# Designing a minibinder for a prolyl-tRNA editing protein

The target is a prolyl-tRNA editing protein from Bacteroidota.

Target sequence: MASTELEEKRTKVYELLSNLNIDYKVYEHPPLDTIEIAQEYWKDIDAMHCKNLFFRNHKGNKHYLVIIKDTTPFVLKGLEKKLKQGKLTFGSEKRLSTYMGVKPGSVSPFGLINDGEHHVYVFMDEQLKTAEYISFHPNDNTASLVLKFSDFIKYLNYMGNKFEFISPNADID

Starting binder: MDREERQALDWLLMLQSQFEGPEDEDELRVFLRYFQDFKFYVSSFSDEQLERLARRGERELSEEFRRLFRRLIRAIFRARR

Predicted starting complex, target first:
């Protein structure tokens, strides 16, 4: 049985999507603690899989969620130049809890449900636009939630956080 | 270099950029989690893929991070014995 805390987190996601009339499918699995285990479960999920990276700026007063296709190389230097906020550093467990309500390993754009101040700025790989279906954890690493990409954008617009598409390999020499 | 090796190298270079970034134990734990995820990712590579990645690491990584990467590579080869 999933812990009560994790079940509560995923239930909030499901309820929100249902209230928005967004269709989704959920695949339950054990915590995907290794890449080998994750790949075994992901092969049966026909959707774009993503890396979800959470950063703070150098000063520590701004936070970013970067969503890229799992197979796309990402060069952080390009985003650092664009933002002009100094070095971007992975956000701590405390920052993830504070701004996203998630733990490392469960980082998800559905954590924006917990960002009532719309503090987190979202950057997405332009390649995500080619997906018909996209997959993320519902803030709980024992499940994978699949929805249409257009419905994911509907969700993001509803949340109200700023988001922008990027080319993750810009400025690579 | 194949697609998997390119992805691994890009991931490794991102981890290098984060190696000196953590300012406290909480940030360090997040970095170590991502480094462990990387280790798991490359643990499935063939010996030839790992050797090519290791050569690129010797050429492209900073001295301090290179030592950490070398330990990772040696640990994977030891586990295969």
């Amino acid at each position: 049985m999933a812990s009560t805390e994790l079940e509560e987190k995923r239930t909030k996601v499901y309820e929100l999507l249902s209230n928005l009339n967004i269709d989704y499918k959920v695949y339950e699995h054990p915590p995907l603690d290794t890449i080998e285990i994750a790949q075994e479960y992901w092969k049966d999920i026909d959707a774009m899989h993503c890396k979800n990276l959470f950063f703070r700026n150098h000063k520590g007063n701004k936070h970013y969620l970067v969503i890229i296709k799992d197979t796309t190389p990402f060069v952080l230097k390009g985003l650092e130049k664009k933002l002009k906020q100094g070095k971007l550093t992975f956000g701590s467990e405390k920052r993830l809890s504070t701004y996203m309500g998630v733990k490392p390993g469960s980082v998800s754009p559905f954590g924006l449900i917990n960002d009532g101040e719309h503090h987190v700025y979202v950057f997405m790989d332009e390649q995500l636009k080619t997906a018909e279906y996209i997959s993320f954890h519902p803030n709980d690493n024992t499940a994978s939630l699949v929805l249409k990409f257009s419905d994911f954008i509907k969700y993001l617009n509803y949340m109200g956080n700023k988001f922008e598409f990027i080319s993750p390999n810009a400025d690579i020499d | 270099m194949d697609r998997e090796e390119r992805q691994a190298l890009d991931w490794l270079l991102m981890l290098q950029s984060q190696f000196e970034g953590p300012e406290d134990e909480d940030e360090l734990r997040v970095f170590l989690r991502y480094f462990q995820d990387f280790k798991f990712y490359v643990s499935s590579f063939s010996d030839e893929q790992l050797e090519r990645l290791a050569r690129r690491g010797e050429r492209e990584l900073s001295e301090e991070f290179r030592r950490l990467f070398r330990r990772l590579i040696r640990a994977i080869f030891r586990a295969r014995r």

All structures and outcomes here are computed predictions about the interface, and none has been measured.

## The binder's second helix and its neighbors

The first variant makes two mutations in the binder, E23Q and Y34R. Glu23, in the loop between the first two helices, forms a salt bridge with target Arg56, while Tyr34, in helix 2, rests on target Leu53 and Phe90. The variant is a poorer predicted binder than the start, with no reliable placement on the target. Losing the charge pair could be responsible, as could putting a charge against hydrophobic side chains.

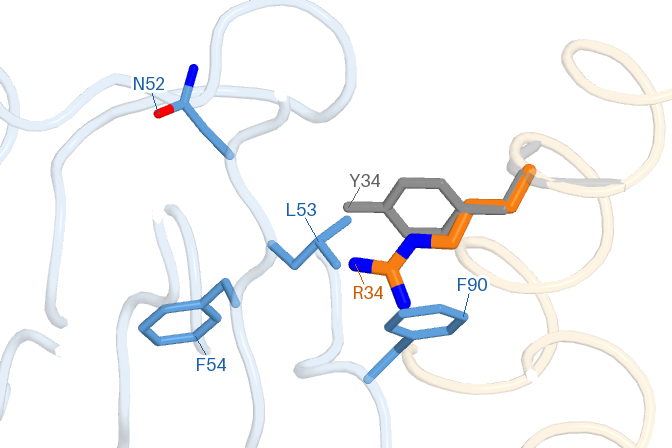
Y34R overlaid on the starting pose near target Leu53 and Phe90, with the old side chain gray, the new one orange and target residues blue. These views use one predicted model apiece and draw its polar contacts as dashes; the text counts only contacts that most of the models share.

Next come R33Y and Y34H. Arg33 only grazes target Pro104 and Gly105, and Tyr34 lies on target Leu53 and Phe90. Predicted affinity increases greatly, making this variant the incumbent, the design to beat. Tyr33 settles onto Pro104 and Gly105, while His34 keeps only Phe90. Aromatic rings often pack well against proline and glycine, a plausible source of the gain, though the mutations are not tested separately.

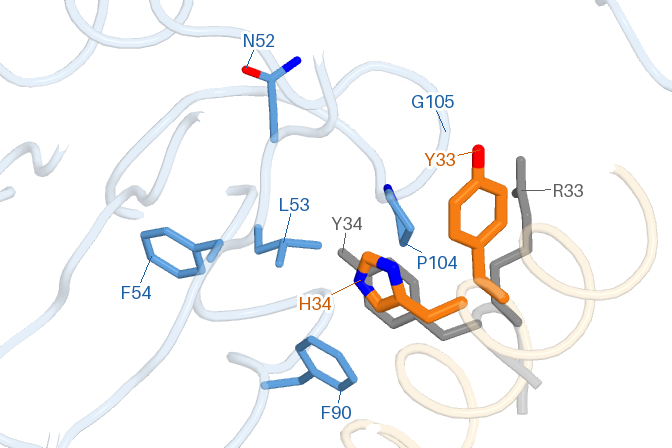
R33Y and Y34H with target Leu53, Phe90, Pro104 and Gly105.

D10I changes a helix 1 residue that touches target Pro73, and F40R replaces a helix 2 ring lying across target Asp33, Thr34 and Ile35. The pair is predicted to stabilize the complex and is carried forward. Ile10 finds no steady partner, and Arg40 retains only Ile35. The binder also shifts: its Phe19 reaches target Phe55 and its Glu20 hydrogen-bonds to target His58, while its Met14 leaves target Phe90. The benefit may lie in this repositioning, since the new side chains explain little.

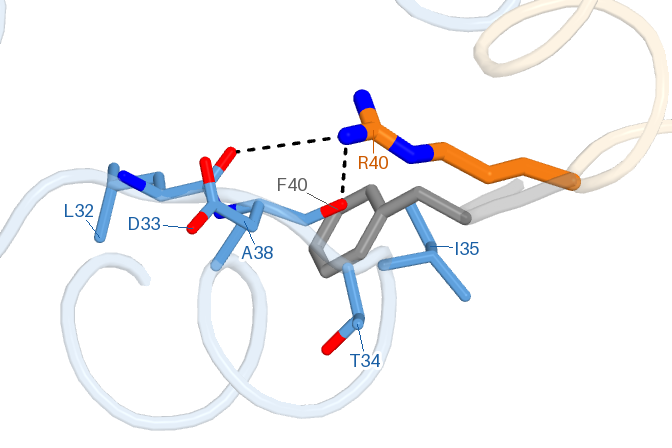
F40R beside target Asp33, Thr34 and Ile35.

## The connecting loop and the helices on either side

M14F, F19Y and E23F arrive together. In helix 1, Met14 brushes target Phe74 and Val75, and Phe19 sits among target Phe55, Phe74, Leu76 and Leu88. Glu23 pairs with target Arg56. This combination is predicted to weaken binding sharply, and no dependable pose emerges. Extra bulk, a hydroxyl in greasy surroundings and the removal of a salt bridge are all possible causes.

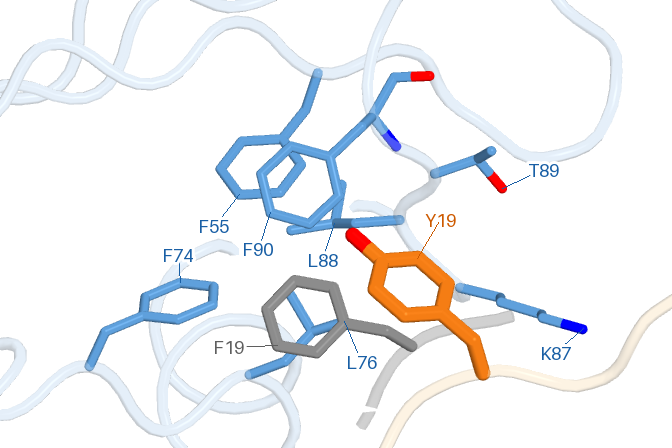
F19Y among target Phe55, Phe74, Leu76 and Leu88.

In helix 2, a variant combines F31W, Y33E and D37K. Phe31 contacts target Phe90, Tyr33 covers target Pro104 and Gly105, and Asp37 forms a salt bridge with target Lys51. Predicted affinity decreases steeply, leaving the binder's position uncertain. Lys37 would likely repel Lys51, Glu33 offers no ring for the proline, and tryptophan may crowd Phe90.

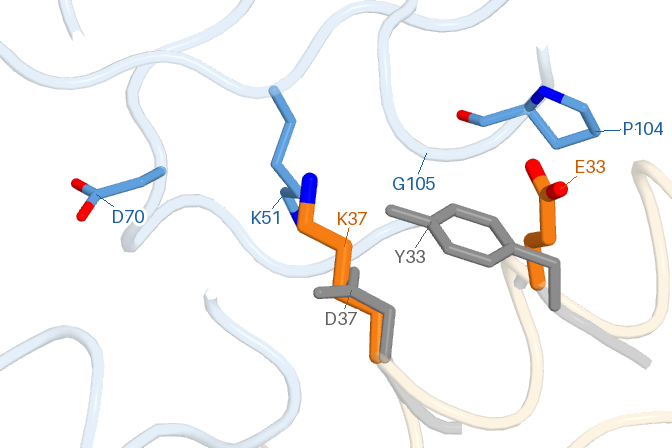
D37K and Y33E overlaid on the incumbent's pose, near target Lys51, Pro104 and Gly105.

E20R and P22Y alter the end of helix 1 and the loop. Glu20 pairs with target Arg56, hydrogen-bonds to target His58 and lies along target Lys87 to Thr89, whereas Pro22 hardly reaches Thr89. The result is a much poorer predicted binder without a trustworthy pose. Arginine would bring positive charge to an already basic patch, and tyrosine may be too large for the turn.

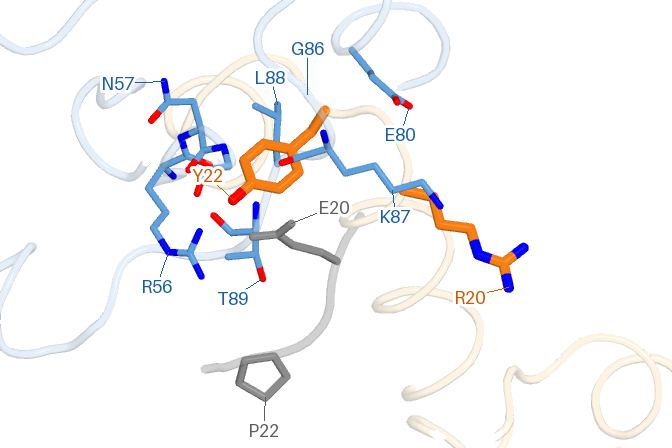
E20R and P22Y overlaid on the incumbent's pose, near target Arg56, His58, Lys87 and Thr89.

F19A trims the ring nestled among target Phe55, Phe74, Leu76 and Leu88. It comes with E27M, at a helix 2 residue that pairs with target Arg56 and touches target Ser92. Together they are predicted to destabilize the complex severely, and the docking becomes unreliable. The variant gives up both hydrophobic bulk and an acidic partner for Arg56, and either could matter.

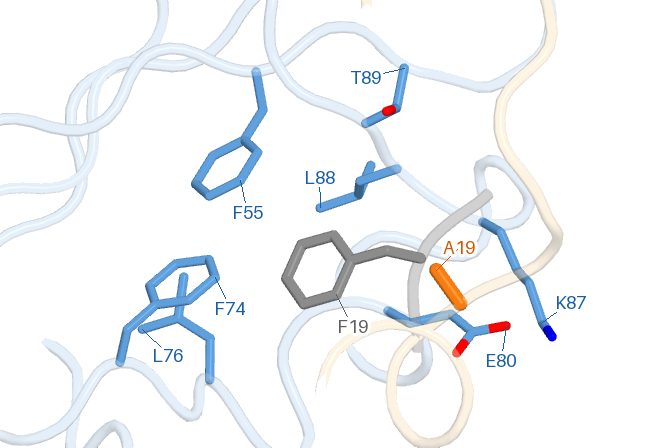
F19A overlaid on the incumbent's pose, among target Phe55, Phe74, Leu76 and Leu88.

F31V, Y33G and Y41R replace aromatic residues along helix 2. Phe31 meets target Phe90, and Tyr33 meets target Pro104 and Gly105. Tyr41 lies against target Lys51, Asp70 and Thr71, hydrogen-bonding to Lys51 and the Asp70 backbone. Predicted affinity decreases drastically, with no convincing arrangement of the complex. Removing the rings probably costs packing, while glycine may loosen the helix and arginine may repel Lys51.

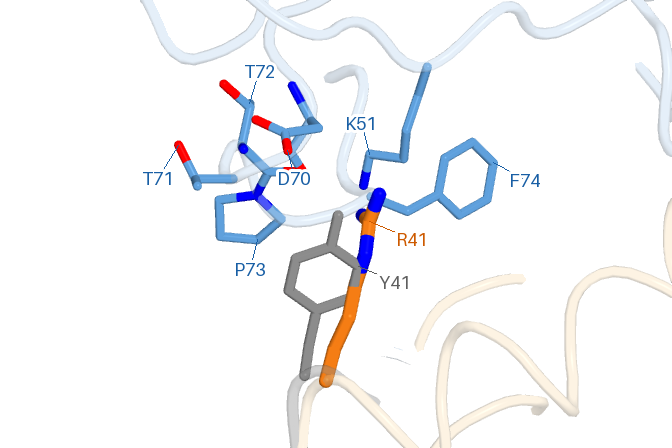
Y41R overlaid on the incumbent's pose, beside target Lys51, Asp70 and Thr71.

Back in helix 1, Q16A is paired with F19L. Gln16 hydrogen-bonds through its backbone to target Lys87, and Phe19 occupies the hydrophobic patch around target Phe55 and Leu76. This is a far poorer predicted binder, and its pose is unresolved. Alanine can still make a backbone bond, so suspicion leans toward the loss of phenylalanine. Every replacement of Phe19 so far accompanies a large decline, but always alongside other mutations.

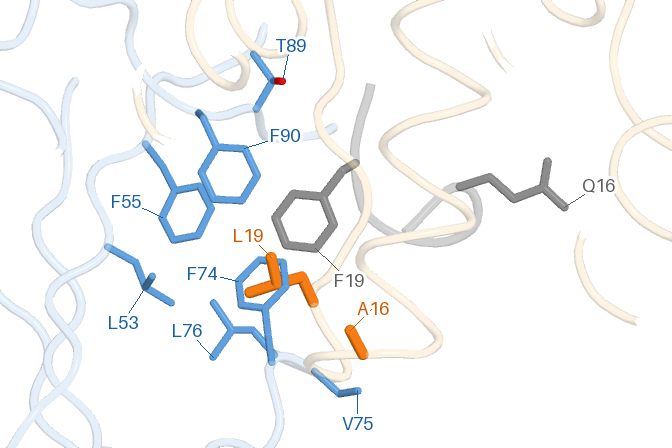
F19L and Q16A overlaid on the incumbent's pose, near target Phe55, Phe74, Leu76 and Phe90.

P22A stands alone, changing the loop proline that skims target Thr89. It is predicted to strengthen binding and joins the incumbent. Ala22 still scarcely touches Thr89, but the binder moves. Its Ile10 now meets target Pro73, its Met14 meets target Leu76, and its Ser17 takes over from Gln16 in bonding to target Lys87. Binder Phe19 and Glu20 let go of target Phe55 and His58, respectively. Freeing the loop from proline's constraint may allow helix 1 to seat differently.

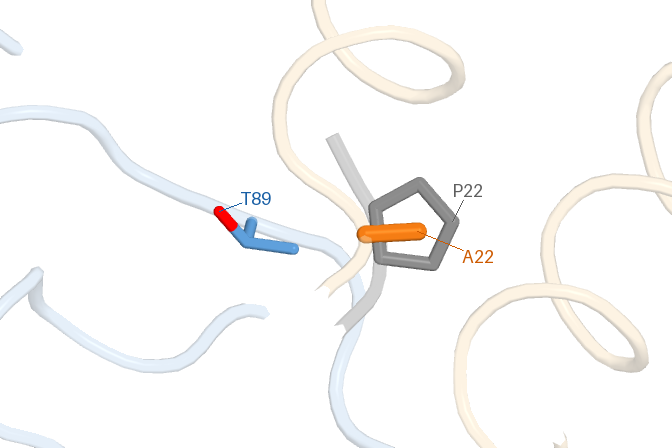
P22A next to target Thr89.

## Along the binder's first helix

W11E replaces a tryptophan in only glancing contact with target Lys51. Predicted affinity is essentially unchanged, so the incumbent stays. Glu11 does form a salt bridge with Lys51, but the cost of stripping water from both charges may cancel its benefit.

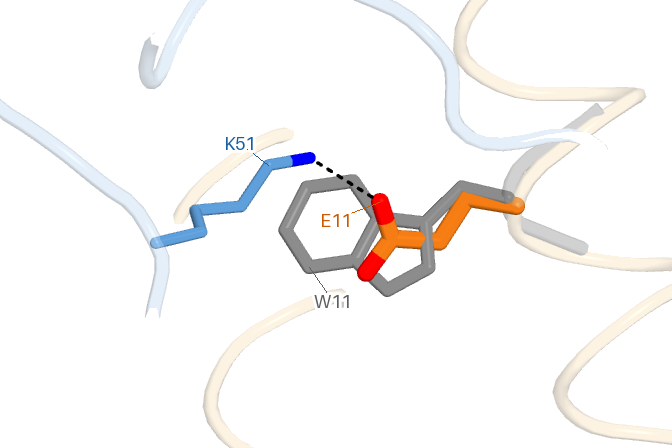
W11E beside target Lys51.

Q7A and A22M follow. Gln7 hydrogen-bonds to the backbone of target Thr71 and leans on target Pro73, while Ala22 sits just at the edge of target Thr89. The pair is predicted to weaken binding substantially. Ala7 keeps Pro73 but loses the hydrogen bond, and Met22 gains no real contact. The missing bond or a bulkier loop could contribute, though the contacts hardly explain so large a drop.

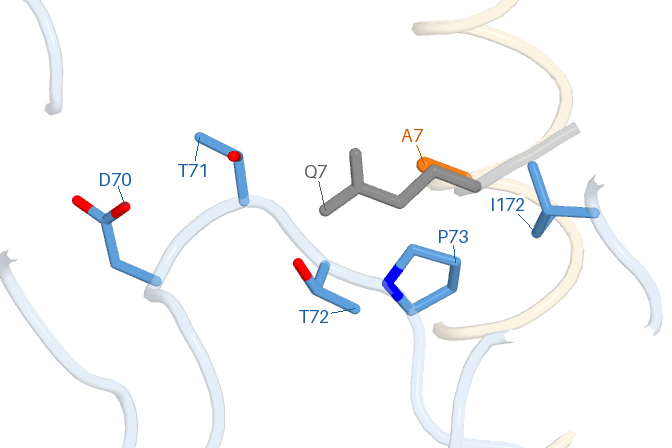
Q7A near target Thr71 and Pro73.

M14Q and L15E make the middle of helix 1 more polar. Met14 rests on target Leu53 and Leu76, and Leu15 lightly touches target Phe90. The variant is predicted to destabilize the complex and is set aside. Gln14 stays on Leu76 and hydrogen-bonds to its backbone but loses Leu53, while Glu15 has no consistent partner. Binder Ile10 also slides from target Pro73 to Val75. This hydrophobic surface probably prefers nonpolar neighbors, even when a hydrogen bond is available.

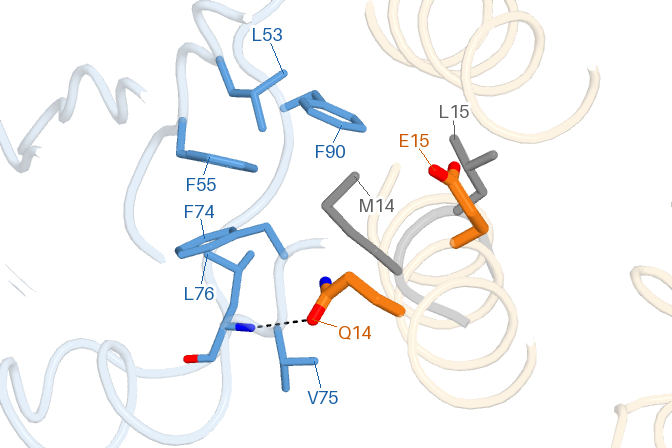
M14Q and L15E near target Leu53, Leu76 and Phe90.

Another variant joins M14I with E27K. Met14 contacts target Leu53 and Leu76, and Glu27 pairs with target Arg56 while touching target Ser92. Predicted affinity decreases heavily, and the binder cannot be placed with confidence. Lysine would turn attraction to Arg56 into repulsion, and branched isoleucine may lack methionine's reach.

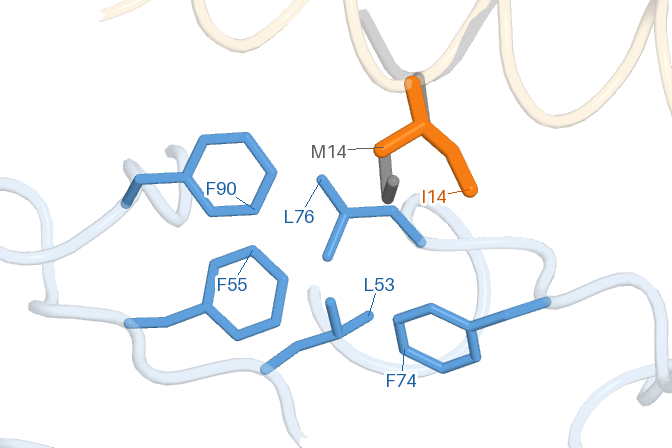
M14I overlaid on the incumbent's pose, near target Leu53, Phe55 and Leu76.

Q7N, W11E and G21R span helix 1. Gln7 bonds to the backbone of target Thr71 and touches target Pro73, Trp11 grazes target Lys51, and Gly21 makes only faint contact with target Arg56, Lys87 and Thr89. This variant is a better predicted binder, and all its mutations are kept.

Arg21 forms a salt bridge with target Glu80, lies along target Lys87 and hydrogen-bonds to the backbone of target Leu88. Glu11 pairs with Lys51 and bonds to the backbone of target Phe74, while binder Leu15 settles onto target Phe90. Asn7 keeps only Pro73, so the Thr71 bond appears dispensable here. Since W11E alone makes no real difference, Arg21 is a likely contributor, although its effect is not isolated.

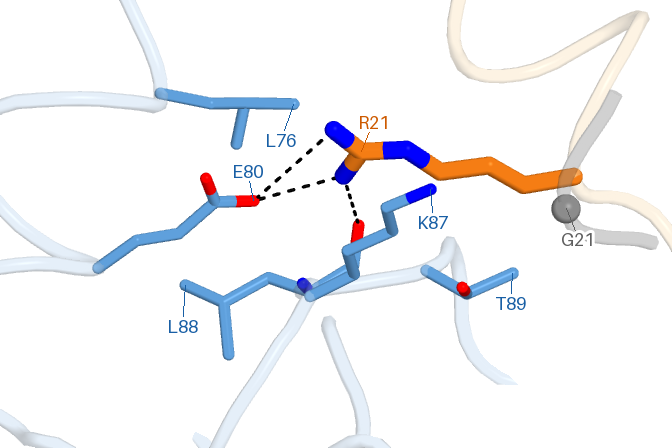
G21R with target Glu80, Lys87 and Leu88.

## The assembled interface

The best design overall carries Q7N, D10I, W11E, G21R, P22A, R33Y, Y34H and F40R. It is a far better predicted binder than the start, with a confidently modelled interface.

Final binder: MDREERNALIELLMLQSQFERAEDEDELRVFLYHFQDFKRYVSSFSDEQLERLARRGERELSEEFRRLFRRLIRAIFRARR

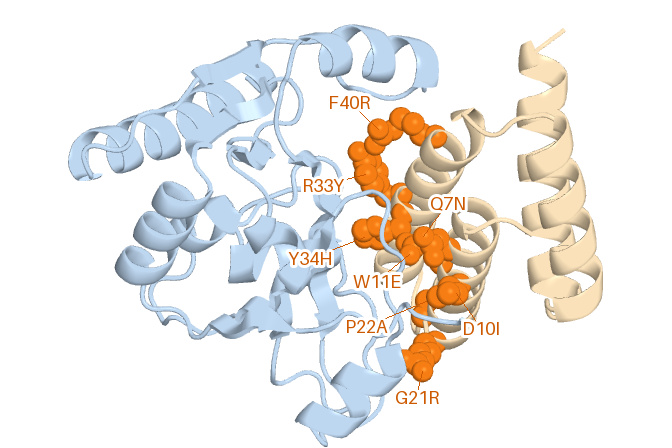
The final complex, with the target pale blue, the binder pale orange and the side chains that differ from the start as orange spheres.

## What this target wants from a binder

The predictions favor a largely nonpolar center around target Phe90, covered by binder Met14, Leu15, Val30 and His34, with Gln18 hydrogen-bonding to the nearby target backbone. They also favor an aromatic ring at binder position 33 over target Pro104 and Gly105. Toward the edges, binder Asn7 and Ile10 meet target Pro73, Tyr41 meets target Thr71, and Arg40 meets target Thr34 and Ile35.

Around that center, the preferred design matches charges. Binder Glu23 and Glu27 face target Arg56, and binder Glu11 faces target Lys51, though that pair brings no predicted gain alone. Binder Arg21 and Arg29 answer target Glu80 and Glu93, respectively. A small residue at loop position 22 is favored, and P22A is the only gain traced to a single mutation.

The predictions argue against removing or reversing the acids near target Arg56, making binder positions 14 and 15 polar, enlarging position 22 or stripping the rings at 31, 33 and 41. Binder Phe19 also seems worth keeping, although it is not among the final contacts. These cautions come from combined mutations, so the cost of each alone remains uncertain.